# Designing an antibody Fv against the mRNA interferase HicA

Target, HicA from Actinomycetes: MKLDKLIRTLRKIAKSHGAELVLVRHGASHDVVRLGTVQFTIPRHREINERTAKAIIRIAEGACR

Starting Fv: VH: EVQLQQSGAELVRPGSSVKISCKGSGYTFTSILFNWVKQRPGQGLEWIGQIYLGDGDINYNGKFKGKATLTADKSSSTAYMQLSSLTSEDSAVYFCASSTNNYGNVLAFWGQGTSVTVSS VL: DIVLTQSPASLTVSLGQRATISCRASESVSRLYPNNLHWYQQKPGQPPKLLIYRASRLASGIPARFSGSGSRTDFTLTINPVEADDVATYYCQQTFSVPLTFGGGTKLEIK

Folding the sequences together gives this model.
């Protein structure tokens, strides 16, 4: 999955629950982000492994319960 | 409220080093991201780098690699910046600044600044 | 590195008038995350003070006469009405990518 698509997916999840995806800081090889009260990381690569992308989406969906 | 308290003014000779500090207090988050910013007299703002107190992760402006060294002491919530091989170009006010989770990656809180004067 | 170009470099306005300050980024600061562009006020001898974050959100304790707008590469800070206390230099800053960068500043004076 492309990084752009993953971020758009996360922003869509956030918007549908009245939340915002916020960049908290840059890491060495990842971005630290927050959705609601949940903080997690996104790898800084053009292509994201599908297992990794699905895990990140699950975190974002769980943050919005 | 988050407060950032910086160490006092420094008058130093060319070729020497100086280490300035920034102590954070009053935050309710698990850790703090310290940023360092340079301002020469009558000039604009220049980002030097940042250090995350939680794990020691550092980003430098490549322009300041070799000039600035960032460290932190987690137990005292204090960030340090060492400036090496000082020249007159290093004479400036140096600010520390931080963010909170509410603002994201934004410099919401600023220290009072530390004046460094390099004179022969 | 993302270059931020502010215009004008200085402006003089009358009390009660509207001041408009522009910040143009050399590349989009809104592509992945929402509008990573922020505005600061700095008075002589003081540290910068956050006014506006993520282009349009008003920082805590900042009067509503300050506002921000824009996206991608073009951003605006508006002060309306201008008051005597607004004499300062204003900076935009991006946090989209490392290194973090500031605009060159805009000095506001009141006649």
């Amino acid at each position: 999955m492309k990084l752009d698509k993953l971020i758009r997916t996360l922003r869509k999840i956030a918007k549908s629950h009245g939340a915002e995806l916020v960049l908290v800081r840059h890491g060495a090889s990842h971005d630290v982000v927050r959705l609601g009260t949940v903080q997690f990381t996104i790898p800084r690569h053009r292509e994201i492994n599908e297992r990794t992308a699905k895990a990140i989406i699950r975190i974002a969906e769980g943050a919005c319960r | 409220e988050v407060q950032l308290q910086q160490s006092g003014a420094e008058l130093v000779r060319p070729g020497s080093s100086v280490k300035i500090s920034c102590k954070g207090s009053g935050y309710t988050f698990t850790s703090i991201l310290f940023n360092w910013v340079k301002q020469r007299p009558g000039q604009g703002l220049e980002w030097i780098g940042q250090i995350y107190l939680g794990d020691g992760d550092i980003n430098y402006n490549g322009k300041f690699k070799g000039k600035a060294t960032l460290t932190a002491d987690k137990s005292s919530s204090t960030a340090y910046m060492q400036l090496s091989s000082l020249t007159s170009e290093d004479s400036a006010v140096y600010f520390c600044a931080s963010s909170t989770n509410n603002y994201g990656n934004v410099l919401a809180f600023w220290g009072q600044g530390t004046s460094v004067t390099v004179s022969s | 590195d993302i270059v931020l170009t502010q215009s004008p470099a200085s402006l003089t306005v009358s009390l009660g008038q509207r001041a408009t300050i522009s910040c143009r980024a050399s590349e989009s600061v809104s592509r992945l995350y929402p509008n990573n562009l922020h505005w600061y006020q700095q008075k002589p001898g003081q540290p910068p003070k956050l006014l506006i974050y993520r282009a349009s959100r008003l920082a805590s304790g900042i009067p509503a006469r300050f506002s921000g707008s824009g996206s991608r590469t073009d951003f605006t800070l508006t002060i309306n009405p201008v008051e005597a206390d607004d004499v300062a230099t204003y900076y935009c800053q991006q946090t989209f990518s490392v290194p973090l960068t500031f605009g060159g500043g805009t000095k506001l004076e009141i006649k």

The site spans a helix of HicA, carrying Asp4, Ile7 and Arg11, and the strands and loops from Glu20 to Arg34. The starting heavy chain surrounds target Arg25, the light chain covers the helix and target Glu20, and both reach target His26.

Binder residues are marked heavy or light, and all others belong to HicA. Numbering is sequential along each chain and follows no antibody scheme. All structures and binding effects here are computed predictions, not experimental results.

## Step 1: heavy N101D and light Y33G

Heavy N101D with light Y33G is predicted to be about neutral for binding, so the starting design stays.

Light Tyr33 in CDR-L1 lies against Ile7, Leu21, Leu23 and Val33 and hydrogen bonds to Asp31. Glycine gives all this up, but its backbone bonds to Arg11, as does that of light Ser30. Light Leu32 also reaches Leu23, and heavy Asn105 bonds to His26, so new contacts may offset the missing ring. Heavy Asp101 keeps the backbone hydrogen bond to Arg34.

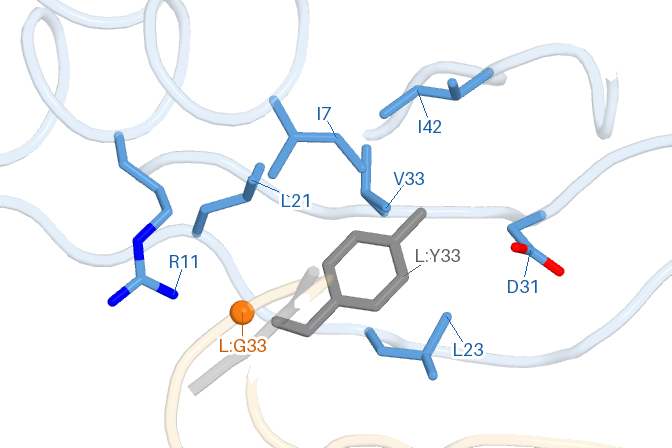
Light Y33G, with the old side chain in gray, the new residue in orange, and target residues including Ile7, Arg11, Leu23 and Asp31 in blue. The close-ups each come from a single predicted structure, whose polar contacts are dashed; the text goes by what most predictions agree on, which may be fewer bonds.

## Step 2: light L100R

Against HicA, light L100R makes for a worse predicted binder and is dropped.

Light Leu100 in CDR-L3 only grazes His26. The arginine variant cannot be placed reliably on the target, so contacts offer no explanation. A long, charged side chain may simply fit poorly here.

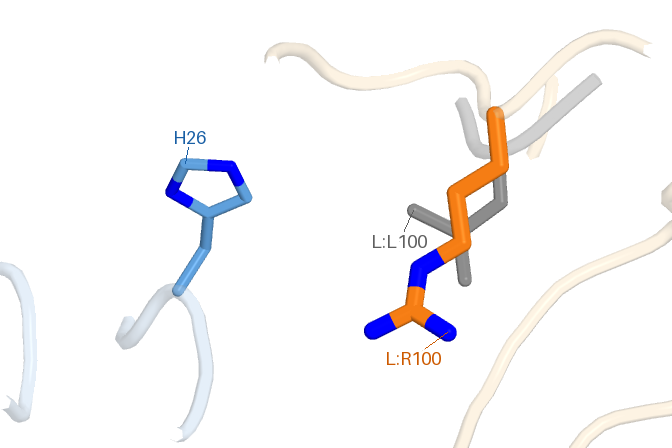
Light L100R beside target His26.

## Step 3: heavy N101P and light R31Y

Next to the best design so far, the variant with heavy N101P and light R31Y is predicted to bind better. Both mutations are carried forward.

Light Arg31 forms a salt bridge with Asp4. Tyrosine instead hydrogen bonds to that aspartate and rests against it, and it adds a backbone hydrogen bond to Arg11. In CDR-H3, heavy Pro101 meets Arg34 much as asparagine does and may stiffen the loop. Either mutation could account for the gain.

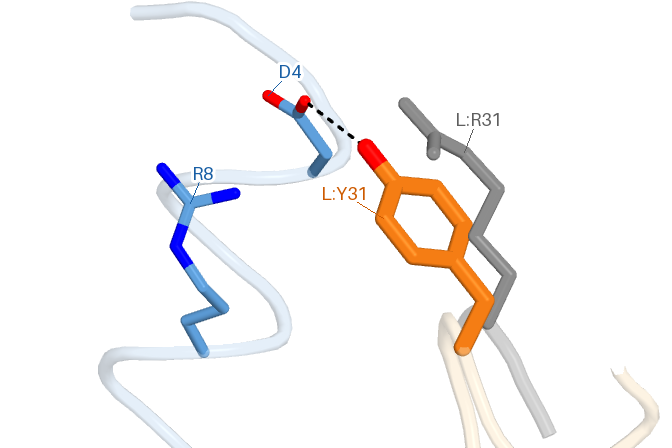
Light R31Y with target Asp4 and Arg8.

## Step 4: heavy P101D and light R54E

When you put heavy P101D and light R54E into the binder, predicted affinity falls sharply. Neither is kept.

Light Arg54 in CDR-L2 forms a salt bridge with Glu20 and touches Val22, while heavy Pro101 sits against Arg34. The variant has no trustworthy bound structure, but a glutamate facing Glu20 would probably be repelled. Since heavy Asp101 is tolerated in step 1, the charge reversal is the likelier cause, though losing the proline may contribute.

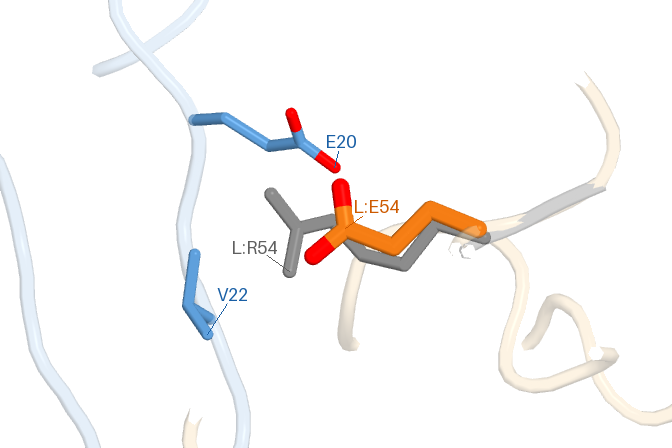
Light R54E near target Glu20 and Val22, with the variant laid onto the earlier design's pose.

## Step 5: light L32Q

By the model's reckoning, the light L32Q variant is a weaker binder than the best design so far, so leucine stays.

Light Leu32 in CDR-L1 lies against Asp4 and Ile7 on the helix. Glutamine keeps only the Ile7 contact, and its polar amide is probably a poorer match for that hydrophobic side chain.

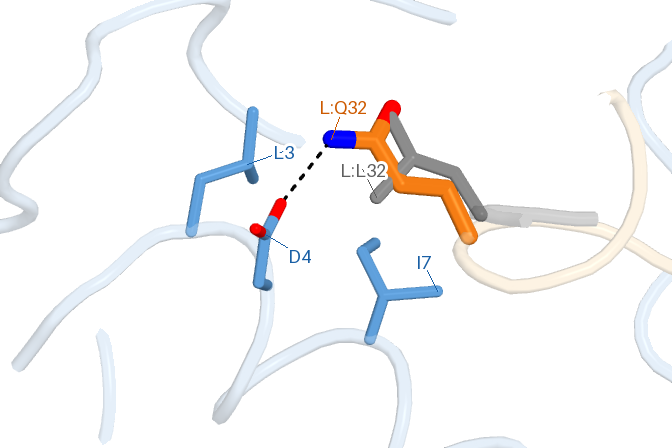
Light L32Q with target Leu3, Asp4 and Ile7.

## Step 6: heavy N105V and light A55V

Heavy N105V with light A55V is computed to be unfavorable for binding, and the pair is discarded.

Heavy Asn105 in CDR-H3 pairs its backbone with that of Leu23 and Val24. Valine loses these hydrogen bonds and keeps only a contact with Arg25, perhaps because its branched side chain changes the loop's shape. The backbone bond from light Phe96 to His26 also goes. Light position 55 has no lasting target contact with either residue, although an indirect effect is possible.

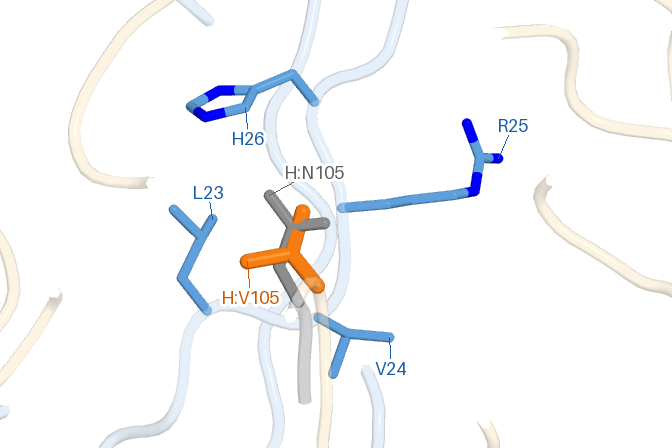
Heavy N105V along target Leu23, Val24, Arg25 and His26.

## Step 7: light Y31W

Against the target, light Y31W is expected to make for a worse binder, so tyrosine is retained.

Tryptophan still rests on Asp4, but it lacks both the hydrogen bond from light Tyr31 to that residue and the backbone bond to Arg11. This suggests that an aromatic surface alone is not enough here and that a well-placed polar group matters.

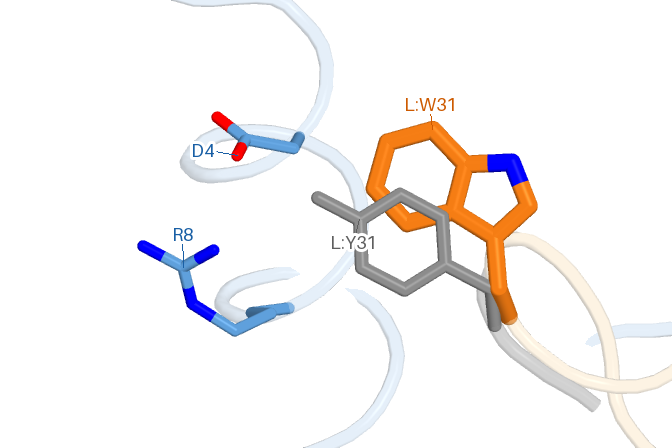
Light Y31W with target Asp4 and Arg8.

## Step 8: light R54M

Compared with the best design so far, the light R54M variant binds HicA worse in the model and is set aside.

Methionine preserves the contact with Val22 but cannot form the salt bridge to Glu20, and light Pro34 loses touch with Arg11. Since a long, neutral side chain does not stand in for arginine, the positive charge appears to matter, in line with step 4.

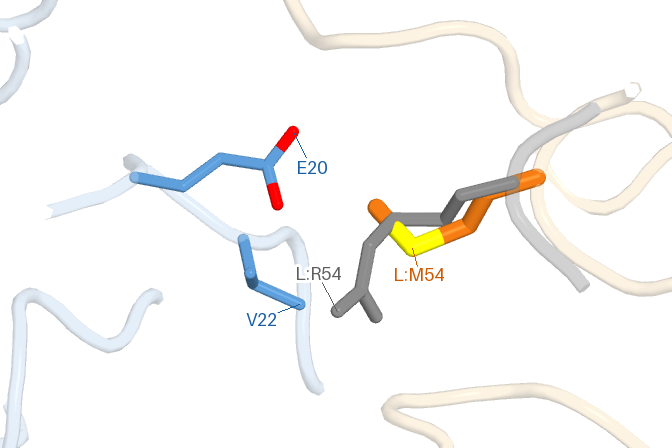
Light R54M with target Glu20 and Val22.

## Step 9: light N36Q and light F96A

With light N36Q and light F96A in the binder, computed affinity rises. Both join the best design so far.

Light Asn36 in CDR-L1 scarcely reaches Leu23, whereas glutamine, one methylene longer, settles against it. In CDR-L3, replacing light Phe96 with alanine trades a backbone hydrogen bond to His26 for a glancing contact. Light Leu32 also gains a backbone bond to Arg11. The added reach is a plausible reason for the gain, but neither mutation is tested alone.

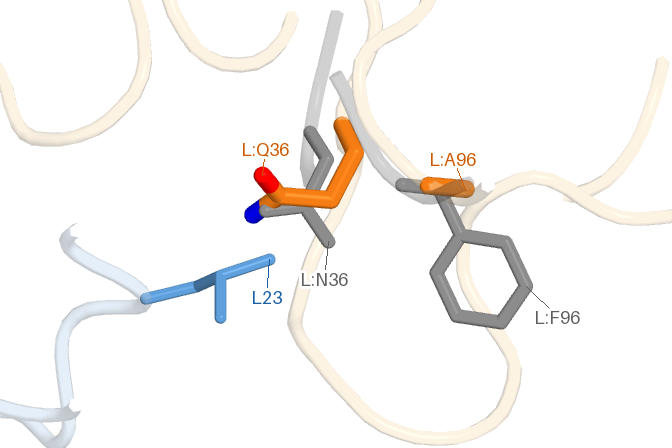
Light F96A and light N36Q with target Leu23.

## Step 10: heavy D57A and heavy G104W

The model rates the variant with heavy D57A and heavy G104W a far weaker binder than the best design so far. It is dropped.

Heavy Asp57 in CDR-H2 forms a salt bridge with Arg25, which alanine can only touch. In CDR-H3, tryptophan presses on Leu23 and Val24, where heavy Gly104 makes little contact. The binder shifts: heavy Leu33 leaves Arg25, heavy Asn105 loses its backbone bond to Leu23, and light Tyr31 moves its hydrogen bond from Asp4 to Asp31. Lost charge, added bulk or both could be responsible.

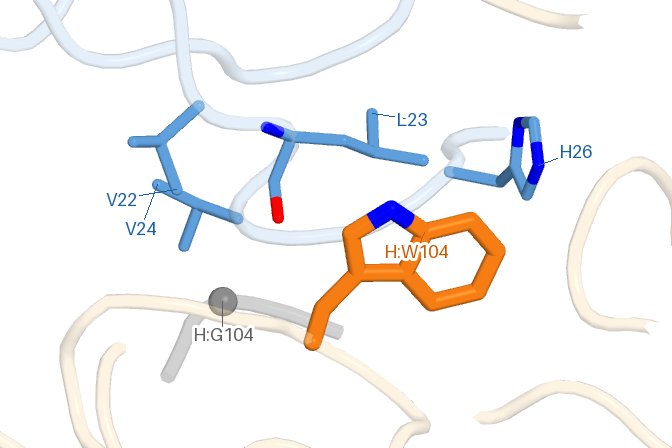
Heavy G104W with target Val22, Leu23, Val24 and His26.

## Step 11: heavy N59L

Heavy N59L is predicted to be favorable for binding and is carried forward.

Heavy Asn59 in CDR-H2 hydrogen bonds to the backbone of His26. Leucine instead lies across His26, Gly27 and Ala28, while heavy Gln50 takes over bonding to the His26 backbone. Heavy Asn105 also picks up a backbone bond with Val24. The binder seems to gain nonpolar packing on this loop without leaving its backbone short of a polar partner.

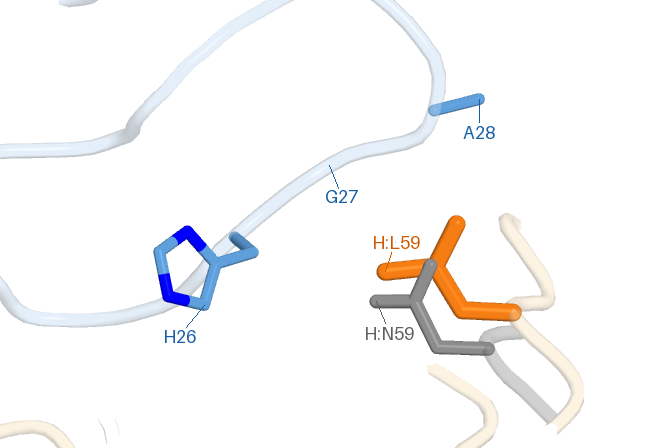
Heavy N59L with target His26, Gly27 and Ala28.

## Step 12: heavy L59N and heavy N102T

Heavy L59N and heavy N102T make for a worse modelled binder against HicA, and neither is adopted.

Heavy Asn59 recovers its bond to the His26 backbone, but the leucine's packing is lost, along with the bonds from heavy Gln50 to His26 and heavy Asn105 to Val24. Heavy position 102 in CDR-H3 makes no consistent target contact before or after. Undoing step 11 is probably enough to explain the decline.

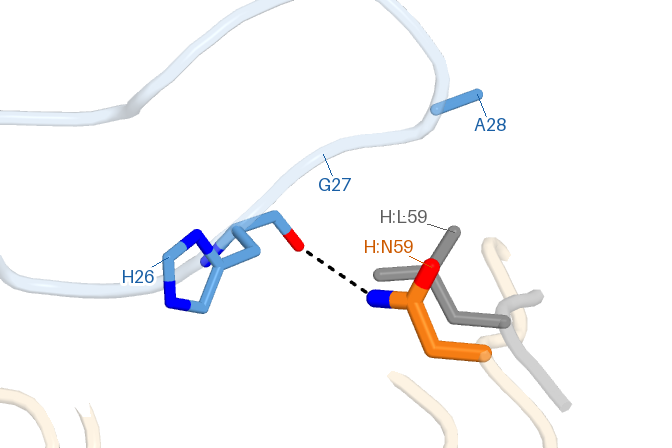
Heavy L59N with target His26, Gly27 and Ala28.

## Step 13: heavy L59N and light V29L

Next to the best design so far, the variant with heavy L59N and light V29L is expected to bind worse. It is not kept.

Asparagine again replaces the leucine's broad contact with a hydrogen bond to the His26 backbone. Heavy Gln50 and heavy Asp57 lose their bonds to the backbones of His26 and Ala28, and heavy Asn105 stops resting on Leu23. Light position 29 in CDR-L1 does not steadily engage HicA as valine or leucine, so the reversion is again the likely cause.

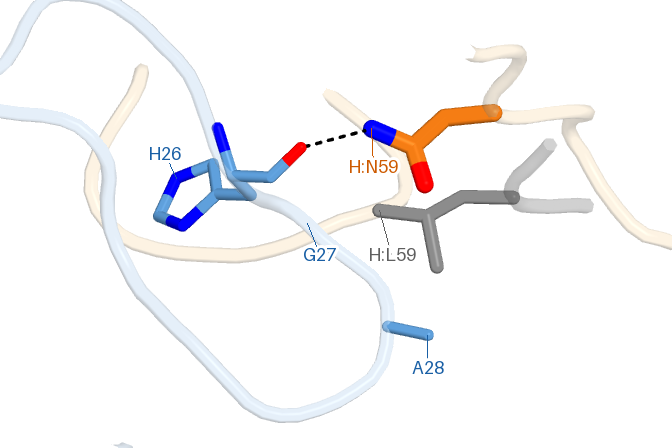
Heavy L59N beside target His26, Gly27 and Ala28.

## Step 14: heavy L33H and heavy G104A

When heavy L33H and heavy G104A go into the binder, modelled affinity drops steeply. Both are discarded.

In CDR-H1, heavy His33 touches Arg25 as leucine does. Heavy Ala104 adds contacts with Val24 and Arg25, including a backbone bond to Val24, and heavy Tyr103 reaches Val22. Against that, heavy Gln50 loses its bond to His26, heavy Leu59 leaves Ala28, and heavy Pro101 no longer lies against Arg34. These exchanges do not clearly explain so large a drop. Histidine may suit Arg25 poorly, or CDR-H3 may need the flexibility of glycine.

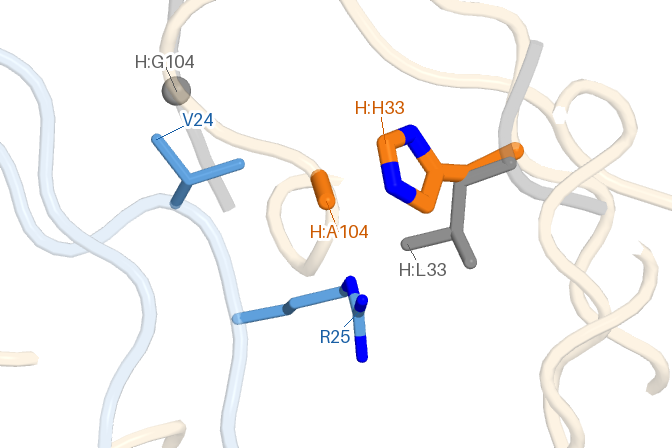
Heavy G104A and heavy L33H with target Val24 and Arg25, with the old binder laid onto the new pose.

## Step 15: heavy D57Y and light Y33F

By the model's estimate, heavy D57Y with light Y33F gives a weaker binder than the best design so far, which stays unchanged.

Heavy Tyr57 keeps the bond to the Ala28 backbone and rests on Arg25 and Gly27, but the salt bridge is gone. Nearby, heavy Leu33, heavy Gln50 and heavy Leu59 lose contacts while heavy Tyr52 gains some. Light Phe33, lacking the hydroxyl, loses Asp31 and also Ile7. Step 1 tolerates removing that whole side chain, so the lost charge is the stronger suspect, though the two effects are not separated.

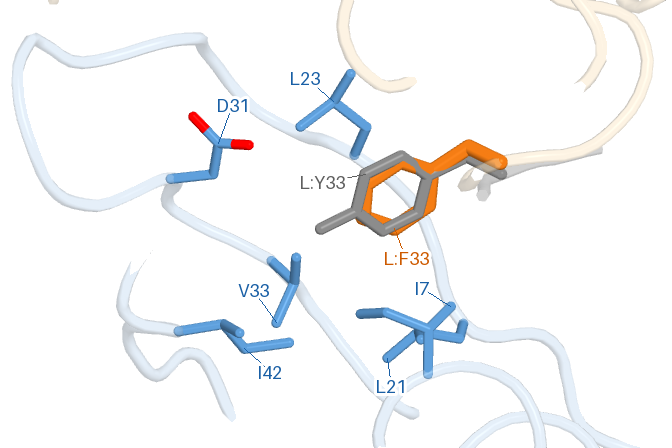
Light Y33F among target Ile7, Leu21, Leu23, Asp31, Val33 and Ile42.

## The final design

The best design overall comes from step 11 and carries heavy N59L and N101P with light R31Y, N36Q and F96A. It is predicted to bind far better than the start, with moderate confidence in the modelled interface.

Final Fv: VH: EVQLQQSGAELVRPGSSVKISCKGSGYTFTSILFNWVKQRPGQGLEWIGQIYLGDGDILYNGKFKGKATLTADKSSSTAYMQLSSLTSEDSAVYFCASSTPNYGNVLAFWGQGTSVTVSS VL: DIVLTQSPASLTVSLGQRATISCRASESVSYLYPNQLHWYQQKPGQPPKLLIYRASRLASGIPARFSGSGSRTDFTLTINPVEADDVATYYCQQTASVPLTFGGGTKLEIK

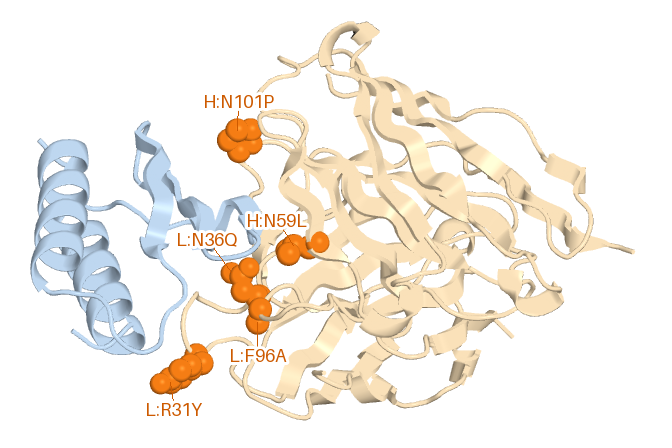
The final complex, with HicA in pale blue, the binder in pale orange and side chains that differ from the start as orange spheres.

## What HicA wants from a binder

The predictions favor complementary charge in two places. Target Arg25 pairs with heavy Asp55 and heavy Asp57, flanked by heavy Leu33 and heavy Tyr52. Target Glu20 pairs with light Arg54 and light Arg57.

On the helix, they favor hydrogen-bonding light Tyr31 beside hydrophobic light Leu32. Light Tyr33 makes broad contacts but is not shown to be essential. From Leu23 to Ala28, they favor backbone pairing through heavy Asn105 and nonpolar cover from heavy Leu59, the only gain traced to a single mutation. Heavy Pro101 with light Tyr31, and light Gln36 with light Ala96, are supported as pairs.

The predictions argue against removing the charge of light Arg54, or placing tryptophan at light 31, glutamine at light 32 or arginine at light 100. On the evidence of paired mutations only, they also discourage neutralizing heavy Asp57, enlarging heavy Gly104, and using histidine at heavy 33 or valine at heavy 105.